Designing a nanobody against a DUF4440 domain-containing protein

The target is a bacterial DUF4440 domain-containing protein: MLNVLTISEMTATRAAIIGLRTNNDFIAGSKAVLIQSLKEKMANGIAHFLFIKKSGEVREAWGTLNKSLVAKYINGRGVSREVFFTTAYFDVEKGAWRSFRWESIISIL

The starting nanobody, numbered sequentially rather than by an antibody scheme: QVQLQESGGGLVQAGGSLRLSCAASERARNALAMGWFRQGPGKEREFAAAIDWVFDKLYYADSVKGRFTISRDNDKNTVYLQMNSLKPDDTAVYYCAAVQVGPSPDGDEDDGIDYWGQGTQVTVSS

Computed backbone of the complex, before any changes:
Amino acid sequence: MLNVLTISEMTATRAAIIGLRTNNDFIAGSKAVLIQSLKEKMANGIAHFLFIKKSGEVREAWGTLNKSLVAKYINGRGVSREVFFTTAYFDVEKGAWRSFRWESIISIL
Amino acid sequence: QVQLQESGGGLVQAGGSLRLSCAASERARNALAMGWFRQGPGKEREFAAAIDWVFDKLYYADSVKGRFTISRDNDKNTVYLQMNSLKPDDTAVYYCAAVQVGPSPDGDEDDGIDYWGQGTQVTVSS
Repeated sequence: MLNVLTISEMTATRAAIIGLRTNNDFIAGSKAVLIQSLKEKMANGIAHFLFIKKSGEVREAWGTLNKSLVAKYINGRGVSREVFFTTAYFDVEKGAWRSFRWESIISIL
Repeated sequence: QVQLQESGGGLVQAGGSLRLSCAASERARNALAMGWFRQGPGKEREFAAAIDWVFDKLYYADSVKGRFTISRDNDKNTVYLQMNSLKPDDTAVYYCAAVQVGPSPDGDEDDGIDYWGQGTQVTVSS
């Protein structure tokens, strides 16, 4: 029997929005799970990942949501961006808070 | 060309009320969510309130919950922010923001917002 990953309510919400934006339910589910995994990695440290900008350019990012790492940069805005169907992260390369649209996630590296 | 037009800002005494409006232009009418951010003097822009058209949910920052109410008109091209019990700390430029279904005409900004308004000043005197 296959093990079933626990899907958070937020992950289901992300899948719904990604599906609406991409018109592709298979991709929507996998991208939503990928974002859940990415946020877990970022809570525990720095994650390395790819997403696609509106311009079509692929962005390679090193991001974190770890409280110890981000406390130094005092911002507080990251979580509020989820209401606009984006996920915020502290970009350690740019030294600033950034976000990506949920459908734009490509992969964790 | 302006895609989101804010109005309703102004000067008001503490304890007073204001109602902000944000009208979406033709290109911004396919919004999935709209809402408000604010930027006080010397502060970073912060989330205030939003409404989404997918789940019909309302969202508020803790700092405004119970005092601010977001609503929309029936044709989904205008949102309002009713601000009651205003405090001097609510003094800020209030920006309307929207995200849409289709491709954004704006560039490759990393904030994930498709449209920003120009902002409207709210000043709360003590």

Every structure and every change in binding here comes from computation, not measurement.

Trial 1. Q: Where does a binder with tyrosine 59 to histidine, aspartate 110 to asparagine and aspartate 114 to isoleucine stand relative to the start? A: Behind it in predicted binding, so the start remains the current lead. Originally, binder Tyr59 rests on target Val83, binder Asp110 forms salt bridges with target Lys53 and Arg98, and binder Asp114 pairs with target Arg21. The variant has no reliable pose, but removing negative charges that face basic residues is a plausible cost.

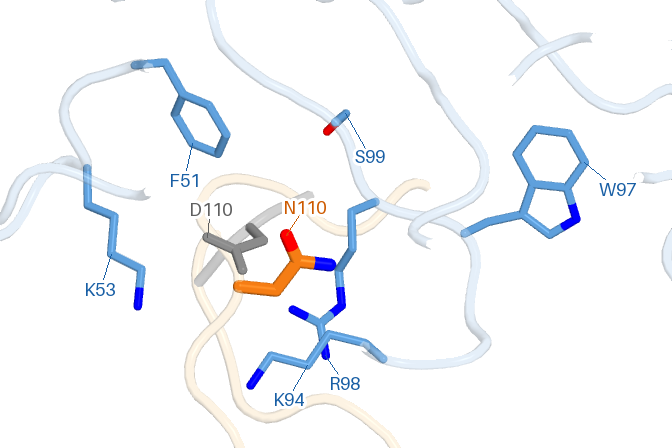
Aspartate 110 to asparagine near target Lys53, Arg98 and Ser99, with the old side chain gray, the new one orange and target residues blue. Here and below, any dashes link polar atoms that lie close in one sampled model; a bond that most other predictions lack is treated as absent in the text.

Trial 2. Q: Imagine a binder that differs only by valine 101 to leucine and glutamate 109 to aspartate. How would its affinity compare? A: Predicted affinity is higher, and both swaps enter the current lead. In the binder's CDR3 loop, Val101 only grazes target Leu20 and Arg21, whereas the longer Leu101 packs against both and makes backbone hydrogen bonds to target Arg21 and Arg101. Binder Glu109 has no steady partner, but Asp109 lies against target Lys53 and Lys54 and hydrogen-bonds to the latter's backbone. Either swap could supply the gain.

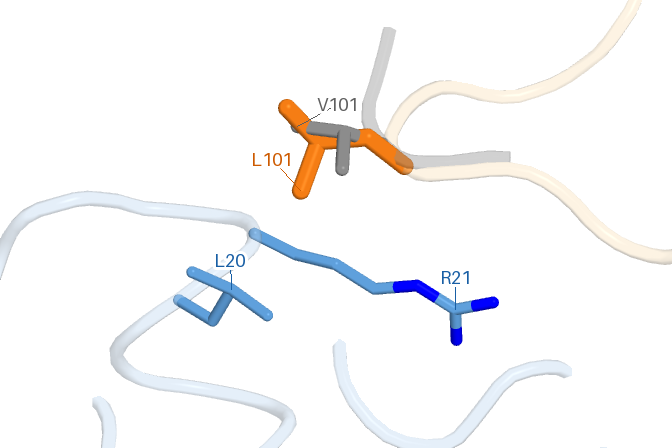
Valine 101 to leucine beside target Leu20 and Arg21.

Trial 3. Q: Might phenylalanine 55 to isoleucine, glutamine 100 to histidine and proline 103 to leucine make this a weaker binder? A: Yes, a far weaker one is predicted. In the current lead, Phe55 covers target Thr13, Ala16 and Ile17, the Gln100 backbone bonds to target Arg21, and Pro103 meets target Lys54 and Arg101. Reshaping these side chains may spoil the fit, though without a trustworthy pose none can be singled out.

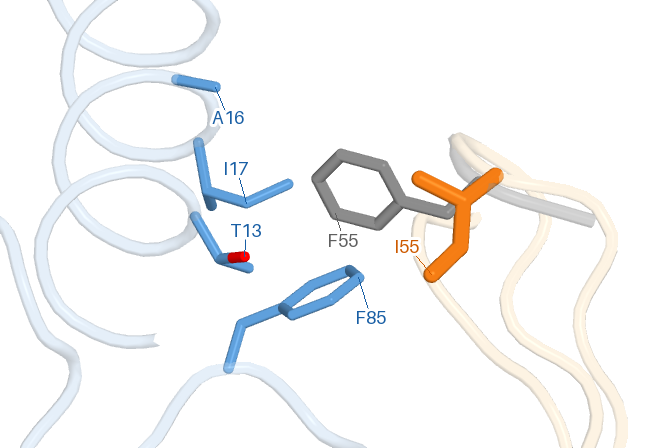
Phenylalanine 55 to isoleucine, overlaid on the earlier pose, with target Thr13, Ala16 and Ile17.

Trial 4. Q: Does binding rise after tyrosine 59 to arginine, glycine 107 to tryptophan and aspartate 114 to tryptophan? A: No, it is predicted to fall steeply, and the variant cannot be placed with confidence. Beforehand, binder Tyr59 touches target Val83, the binder's Gly107 backbone bonds to target Lys54, and binder Asp114 pairs with target Arg101. Two bulky rings and a more positive charge probably suit this basic surface poorly.

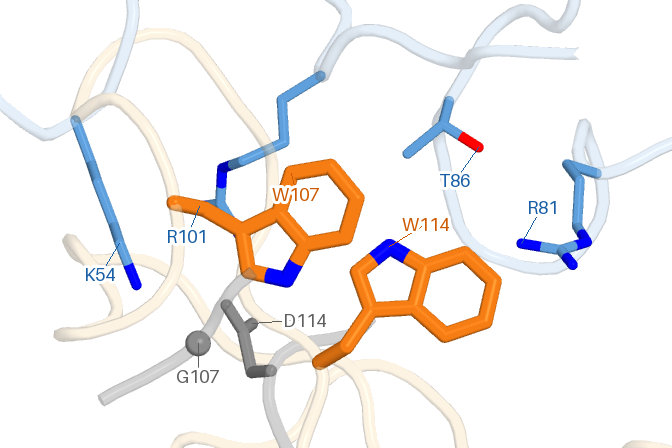
Aspartate 114 and glycine 107 each to tryptophan, overlaid on the earlier pose, with target Lys54 and Arg101.

Trial 5. Q: Do aspartate 52 to phenylalanine, proline 103 to glutamine and proline 105 to tyrosine impair binding? A: Yes, modelled binding is severely impaired. The current lead sets Asp52 against target Phe85 and Pro103 against target Lys54 and Arg101, while its Pro105 backbone bonds to that same lysine. Prolines restrict backbone motion, so losing two may loosen CDR3, but there is no dependable pose to check this against.

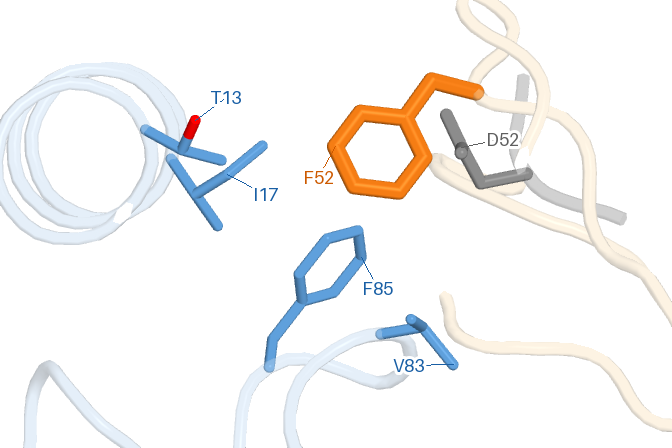
Aspartate 52 to phenylalanine near target Val83 and Phe85.

Trial 6. Q: Consider alanine 33 to lysine with valine 99 to glutamate. Is it worth it? A: Probably not, since a large loss of binding is predicted. Binder Ala33 sits at the edge of target Val83, Phe84 and Phe85, and binder Val99 leans on Phe84. The new contacts are uncertain, but charges brought into such a greasy patch would likely pay heavily for shedding their water.

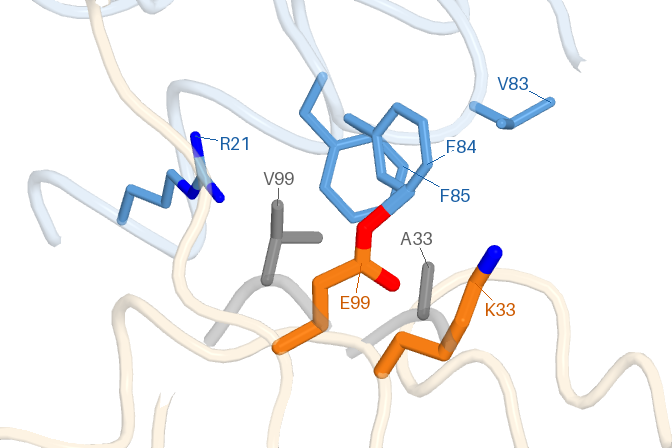
Alanine 33 to lysine and valine 99 to glutamate, with target Val83, Phe84 and Phe85.

Trial 7. Q: Where do leucine 32 to tyrosine and glycine 112 to serine leave the binder relative to the current lead? A: Far behind, by prediction, with no convincing pose. Binder Leu32 fits against target Leu20 and Phe85, while binder Gly112 just brushes target Thr86 and Ser99. Each swap adds volume and a hydroxyl group, perhaps where there is little room.

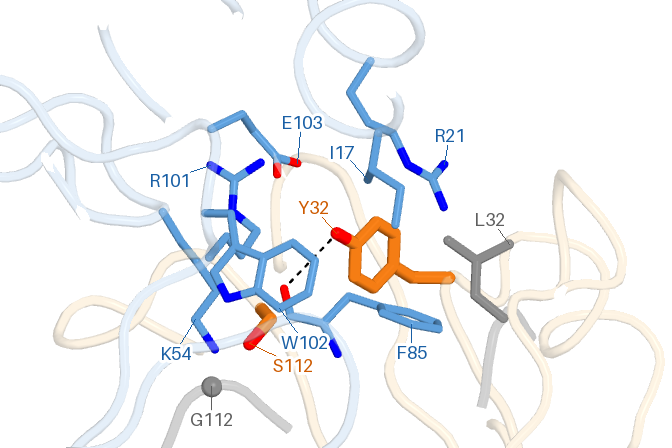
Leucine 32 to tyrosine and glycine 112 to serine, with target Arg21, Phe85 and Arg101.

Trial 8. Q: Suppose the only difference is serine 104 to alanine. How would affinity compare? A: Computed affinity is roughly unchanged, and the current lead keeps its serine. Binder Ser104 bonds to target Lys54 through its backbone, whereas Ala104 packs against target Lys54 and Arg101. Elsewhere, binder Ala97 gains contact with target Phe84 and binder Pro105 loses its bond to target Lys54. The serine hydroxyl appears dispensable.

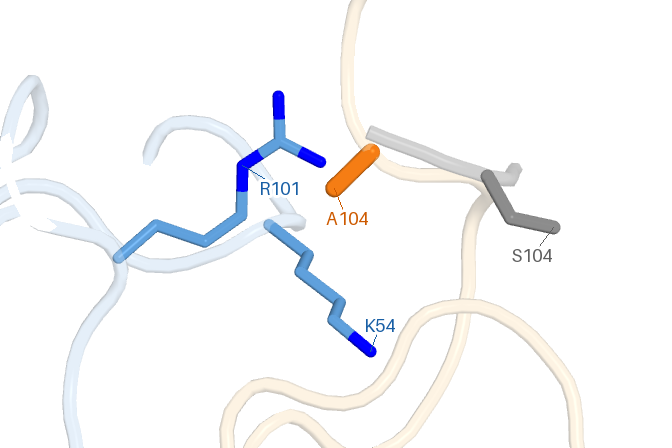
Serine 104 to alanine beside target Lys54 and Arg101.

Trial 9. Q: Would glycine 102 to tryptophan, aspartate 109 to tyrosine and aspartate 110 to glutamate make a weaker binder? A: Yes, it is predicted to be weaker. Binder Trp102, like the glycine, hardly reaches target Arg101. Binder Glu110 keeps the salt bridge to target Arg98 and the backbone pairing with target Ser99. Binder Tyr109 still meets target Lys53 and Lys54 and adds Arg101, but gives up the hydrogen bond to the Lys54 backbone. Losing that bond and a negative charge may outweigh the added packing.

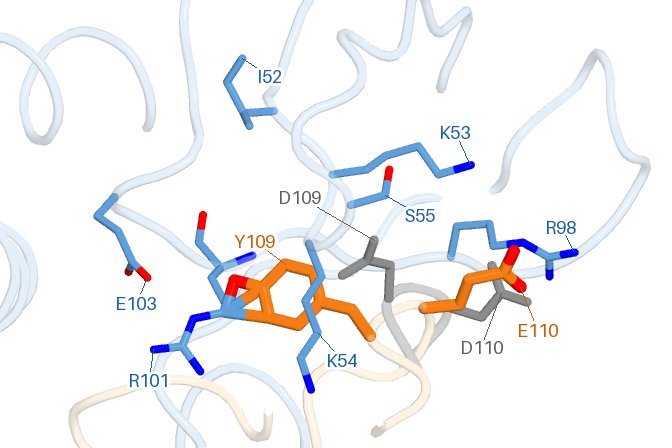
Aspartate 109 to tyrosine and aspartate 110 to glutamate, with target Lys53, Lys54 and Arg98.

Trial 10. Q: Does binding rise after isoleucine 113 to leucine? A: No, predicted binding drops sharply. Binder Ile113 presses on target Phe84, and the leucine version finds no reliable pose. These side chains share their size and greasiness but branch at different carbons, which suggests that exact shape matters here, for either the contact or the loop's conformation.

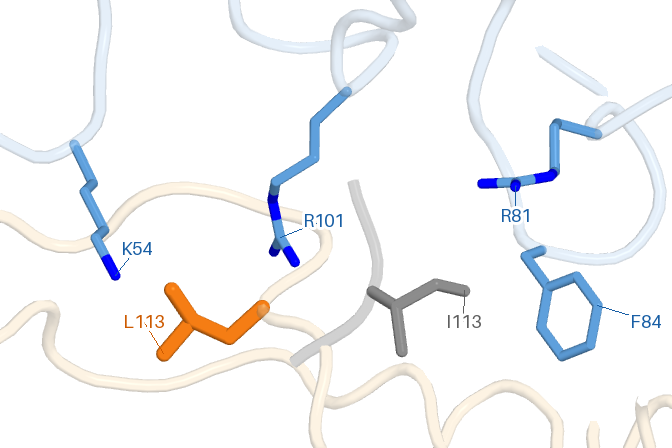
Isoleucine 113 to leucine, overlaid on the earlier pose, with target Arg81 and Phe84.

Trial 11. Q: Does leucine 101 to glutamate impair binding? A: Yes, greatly, according to the prediction. Binder Leu101 nestles against target Leu20 and Arg21. Glutamate might seem a natural partner for the arginine, yet no credible pose emerges. The site seems to want a nonpolar side chain, even with a positive charge nearby.

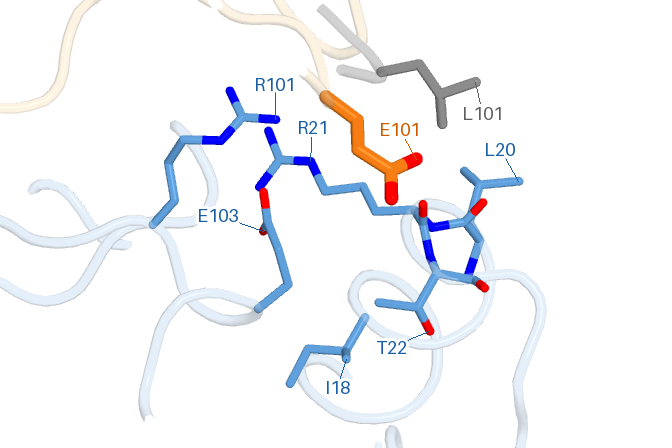
Leucine 101 to glutamate, overlaid on the earlier pose, with target Leu20 and Arg21.

Trial 12. Q: Is phenylalanine 55 to methionine worth making? A: Probably not, as binding is expected to fall a long way. In the binder's CDR2, Phe55 lies across a target helix at Thr13, Ala16 and Ile17. Methionine is also hydrophobic, but this variant cannot be positioned reliably, so the broad, rigid ring probably offers something a flexible chain cannot.

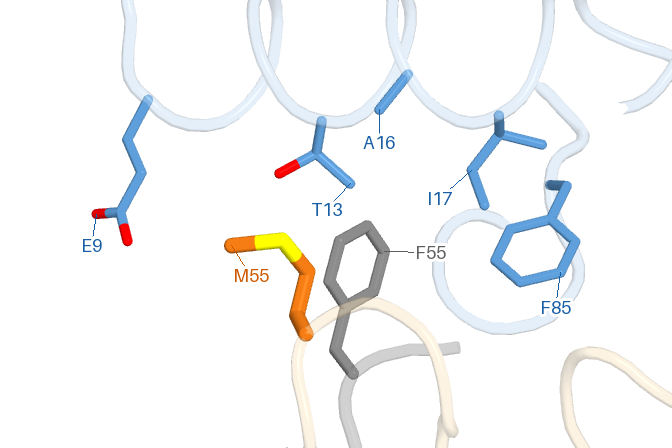
Phenylalanine 55 to methionine beside target Thr13, Ala16 and Ile17.

Trial 13. Q: Where does a variant with alanine 28 to leucine, tryptophan 53 to isoleucine and glycine 102 to threonine stand? A: Ahead in predicted binding, and it becomes the current lead. Binder positions 28 and 53 have no steady target contact before or after, and Thr102 loses the glycine's faint touch on target Arg101. Elsewhere, binder Ala33 gains packing on target Phe84 and binder Asp109 a salt bridge to target Arg101, while some other contacts lapse. The effect may be indirect, as contacts at the swapped positions do not explain it.

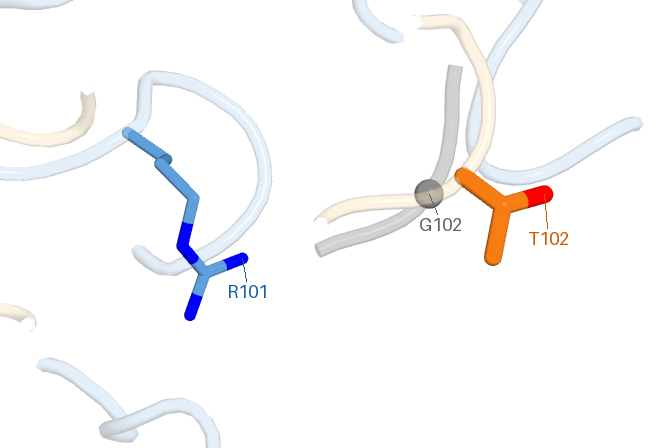
Glycine 102 to threonine near target Arg101.

Trial 14. Q: Imagine changing only aspartate 114 to tryptophan. How would affinity compare? A: Modelled affinity is much lower, with no dependable pose. Binder Asp114 now forms a salt bridge with target Lys54, having paired with target Arg21 or Arg101 in earlier leads. Its partner varies but is always basic, so the charge probably matters, although tryptophan's bulk could also do harm.

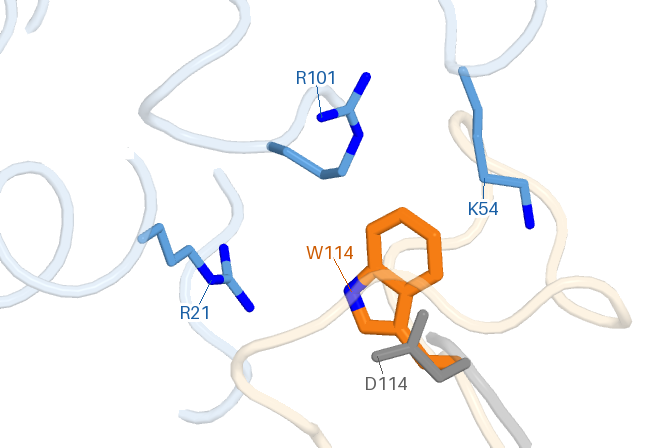
Aspartate 114 to tryptophan among target Arg21, Lys54 and Arg101.

Trial 15. Q: Might alanine 97 to arginine, proline 103 to isoleucine and glycine 112 to arginine weaken the binder? A: Yes, it is predicted to be far weaker. Binder Ala97 abuts target Phe84, binder Pro103 meets target Lys54 and Arg101, and binder Gly112 skims target Thr86 and Arg101. The variant's placement is unresolved, but long, positive side chains replacing tiny ones could bring both crowding and repulsion.

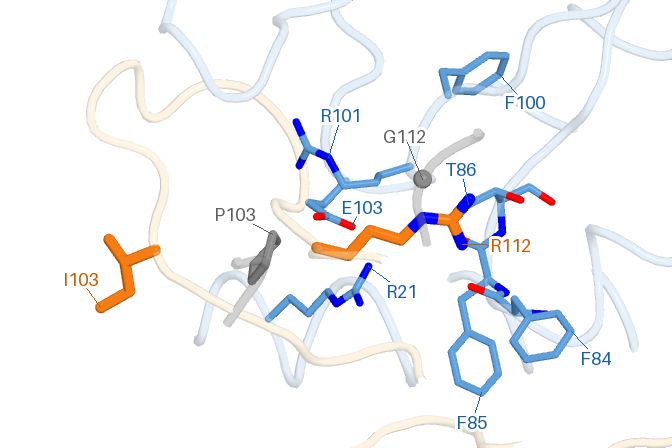
Glycine 112 to arginine and proline 103 to isoleucine, overlaid on the earlier pose, with target Thr86 and Arg101.

Trial 16. Q: Does binding rise with leucine 32 to valine, leucine 101 to phenylalanine and aspartate 106 to glycine? A: No, computed binding falls heavily, leaving no trustworthy pose. In the current lead, Leu32 contacts target Phe85, Leu101 contacts target Leu20 and Arg21, and the Asp106 backbone bonds to target Lys54. Valine may fall short, phenylalanine may crowd its site, or glycine may slacken the loop.

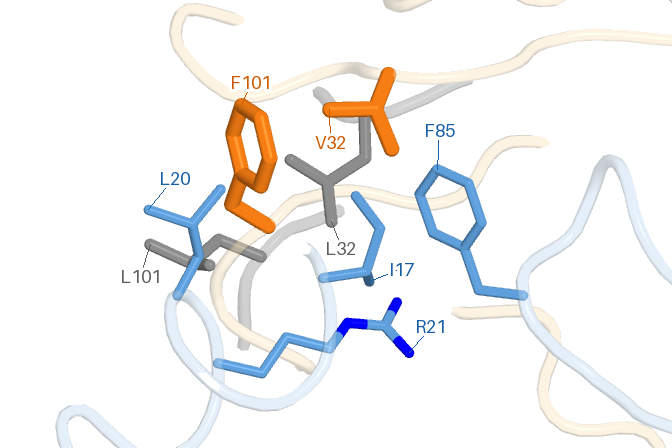
Leucine 101 to phenylalanine and leucine 32 to valine, with target Leu20, Arg21 and Phe85.

Trial 17. Q: Does glutamine 100 to glycine impair binding? A: No, it improves predicted binding and joins the current lead. Binder Gln100 bonds to target Arg21 through its backbone, and Gly100 keeps that bond while adding one to target Arg101. The binder's Leu101 backbone switches from target Arg21 to Arg101, and binder Asp109 gains hydrogen bonds to target Ser55, though binder Val99 leaves target Phe85. Glycine's freedom may let the backbone settle more favorably.

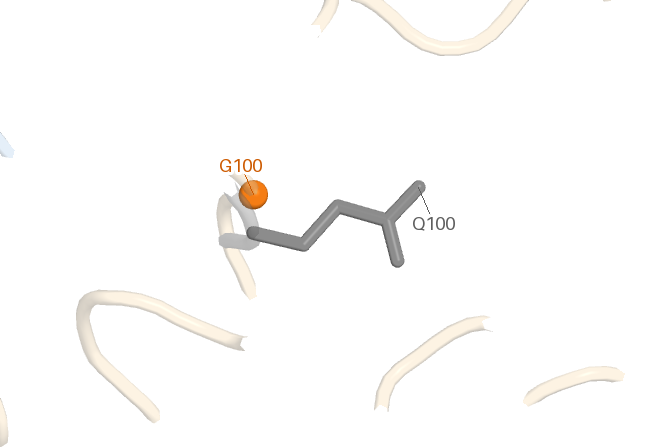
Glutamine 100 to glycine, with no target residue near enough to be drawn.

Trial 18. Q: What about glycine 35 to leucine, valine 99 to isoleucine and leucine 101 to serine? Are they worth it? A: Probably not, because binding is predicted to fall. Binder Leu35 packs against target Phe84, which the glycine scarcely reaches, and binder Ile99 adds target Phe85 to its Phe84 contact. However, binder Ser101 only grazes target Leu20 and Arg21, the pose shifts, and binder Ala33 and Ala50 lose hold of target Phe84. The new packing apparently fails to repay these losses.

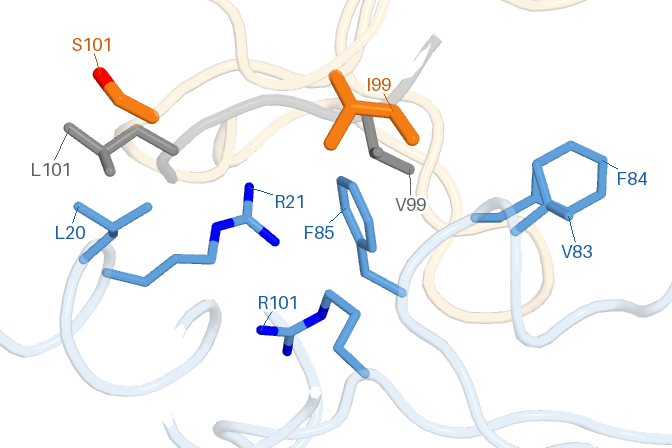
Valine 99 to isoleucine and leucine 101 to serine, with target Leu20, Arg21, Phe84 and Phe85.

Trial 19. Q: Where do leucine 32 to tyrosine, glycine 100 to tyrosine and aspartate 108 to tyrosine put the binder? A: Far behind the current lead in predicted binding. Binder Leu32 rests on target Arg21 and Phe85, the binder's Gly100 backbone bonds to target Arg21 and Arg101, and binder Asp108 lightly touches target Lys54. No firm pose results, but the large rings may crowd the interface or undo the backbone arrangement that glycine allows.

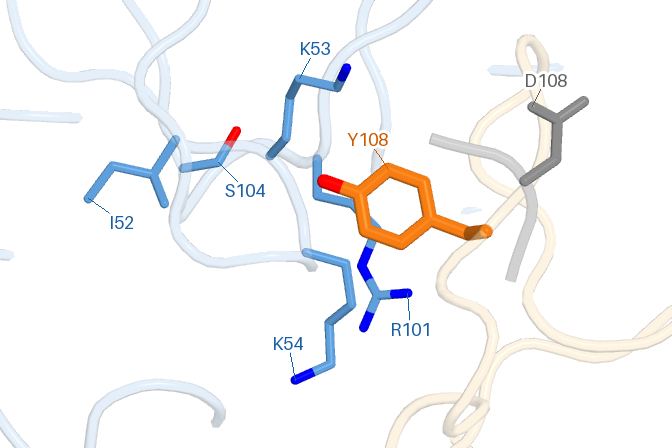
Aspartate 108 to tyrosine near target Lys53, Lys54 and Arg101.

The best design overall comes from trial 17 and carries alanine 28 to leucine, tryptophan 53 to isoleucine, glutamine 100 to glycine, valine 101 to leucine, glycine 102 to threonine and glutamate 109 to aspartate. It is predicted to bind far better than the start, with moderate confidence in its modelled interface.

Its sequence is: QVQLQESGGGLVQAGGSLRLSCAASERLRNALAMGWFRQGPGKEREFAAAIDIVFDKLYYADSVKGRFTISRDNDKNTVYLQMNSLKPDDTAVYYCAAVGLTPSPDGDDDDGIDYWGQGTQVTVSS

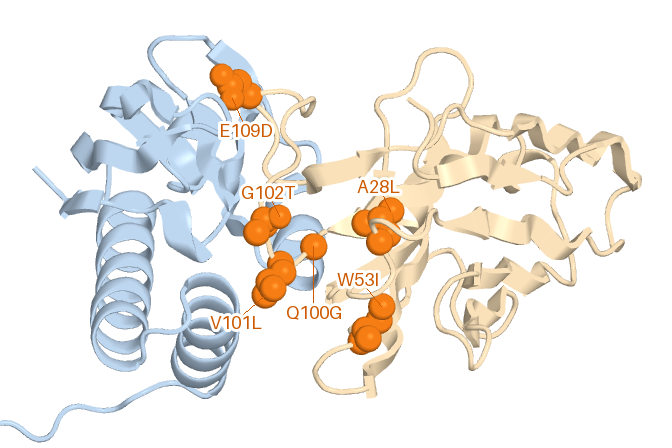
The final complex, with the target pale blue, the binder pale orange and side chains that differ from the start as orange spheres.

What does this target want from a binder? The predictions favor a close, largely nonpolar fit around target Phe84 and Phe85, supplied by binder Leu32, Ala33, Phe37, Phe47, Ala50, Ala97, Val99 and Ile113. Along the target's helical stretch from Thr13 to Arg21, they favor binder Val54, the ring of Phe55 and the aliphatic Leu101. Even conservative swaps at binder positions 55 and 113 fare badly.

Around that core, the predictions favor an acidic CDR3, with binder Asp109 beside target Lys53 to Ser55, and binder Asp110, Asp111 and Asp114 paired with target Arg98, Arg81 and Arg101 respectively. Backbone hydrogen bonds come from the binder's glycines at 100 and 112, among others. The clearest things to avoid are glutamate at binder position 101 and tryptophan at 114. Combined swaps also argue, less directly, against placing charges by the target's phenylalanines, stripping acids or prolines from CDR3, and replacing its glycines with bulky residues.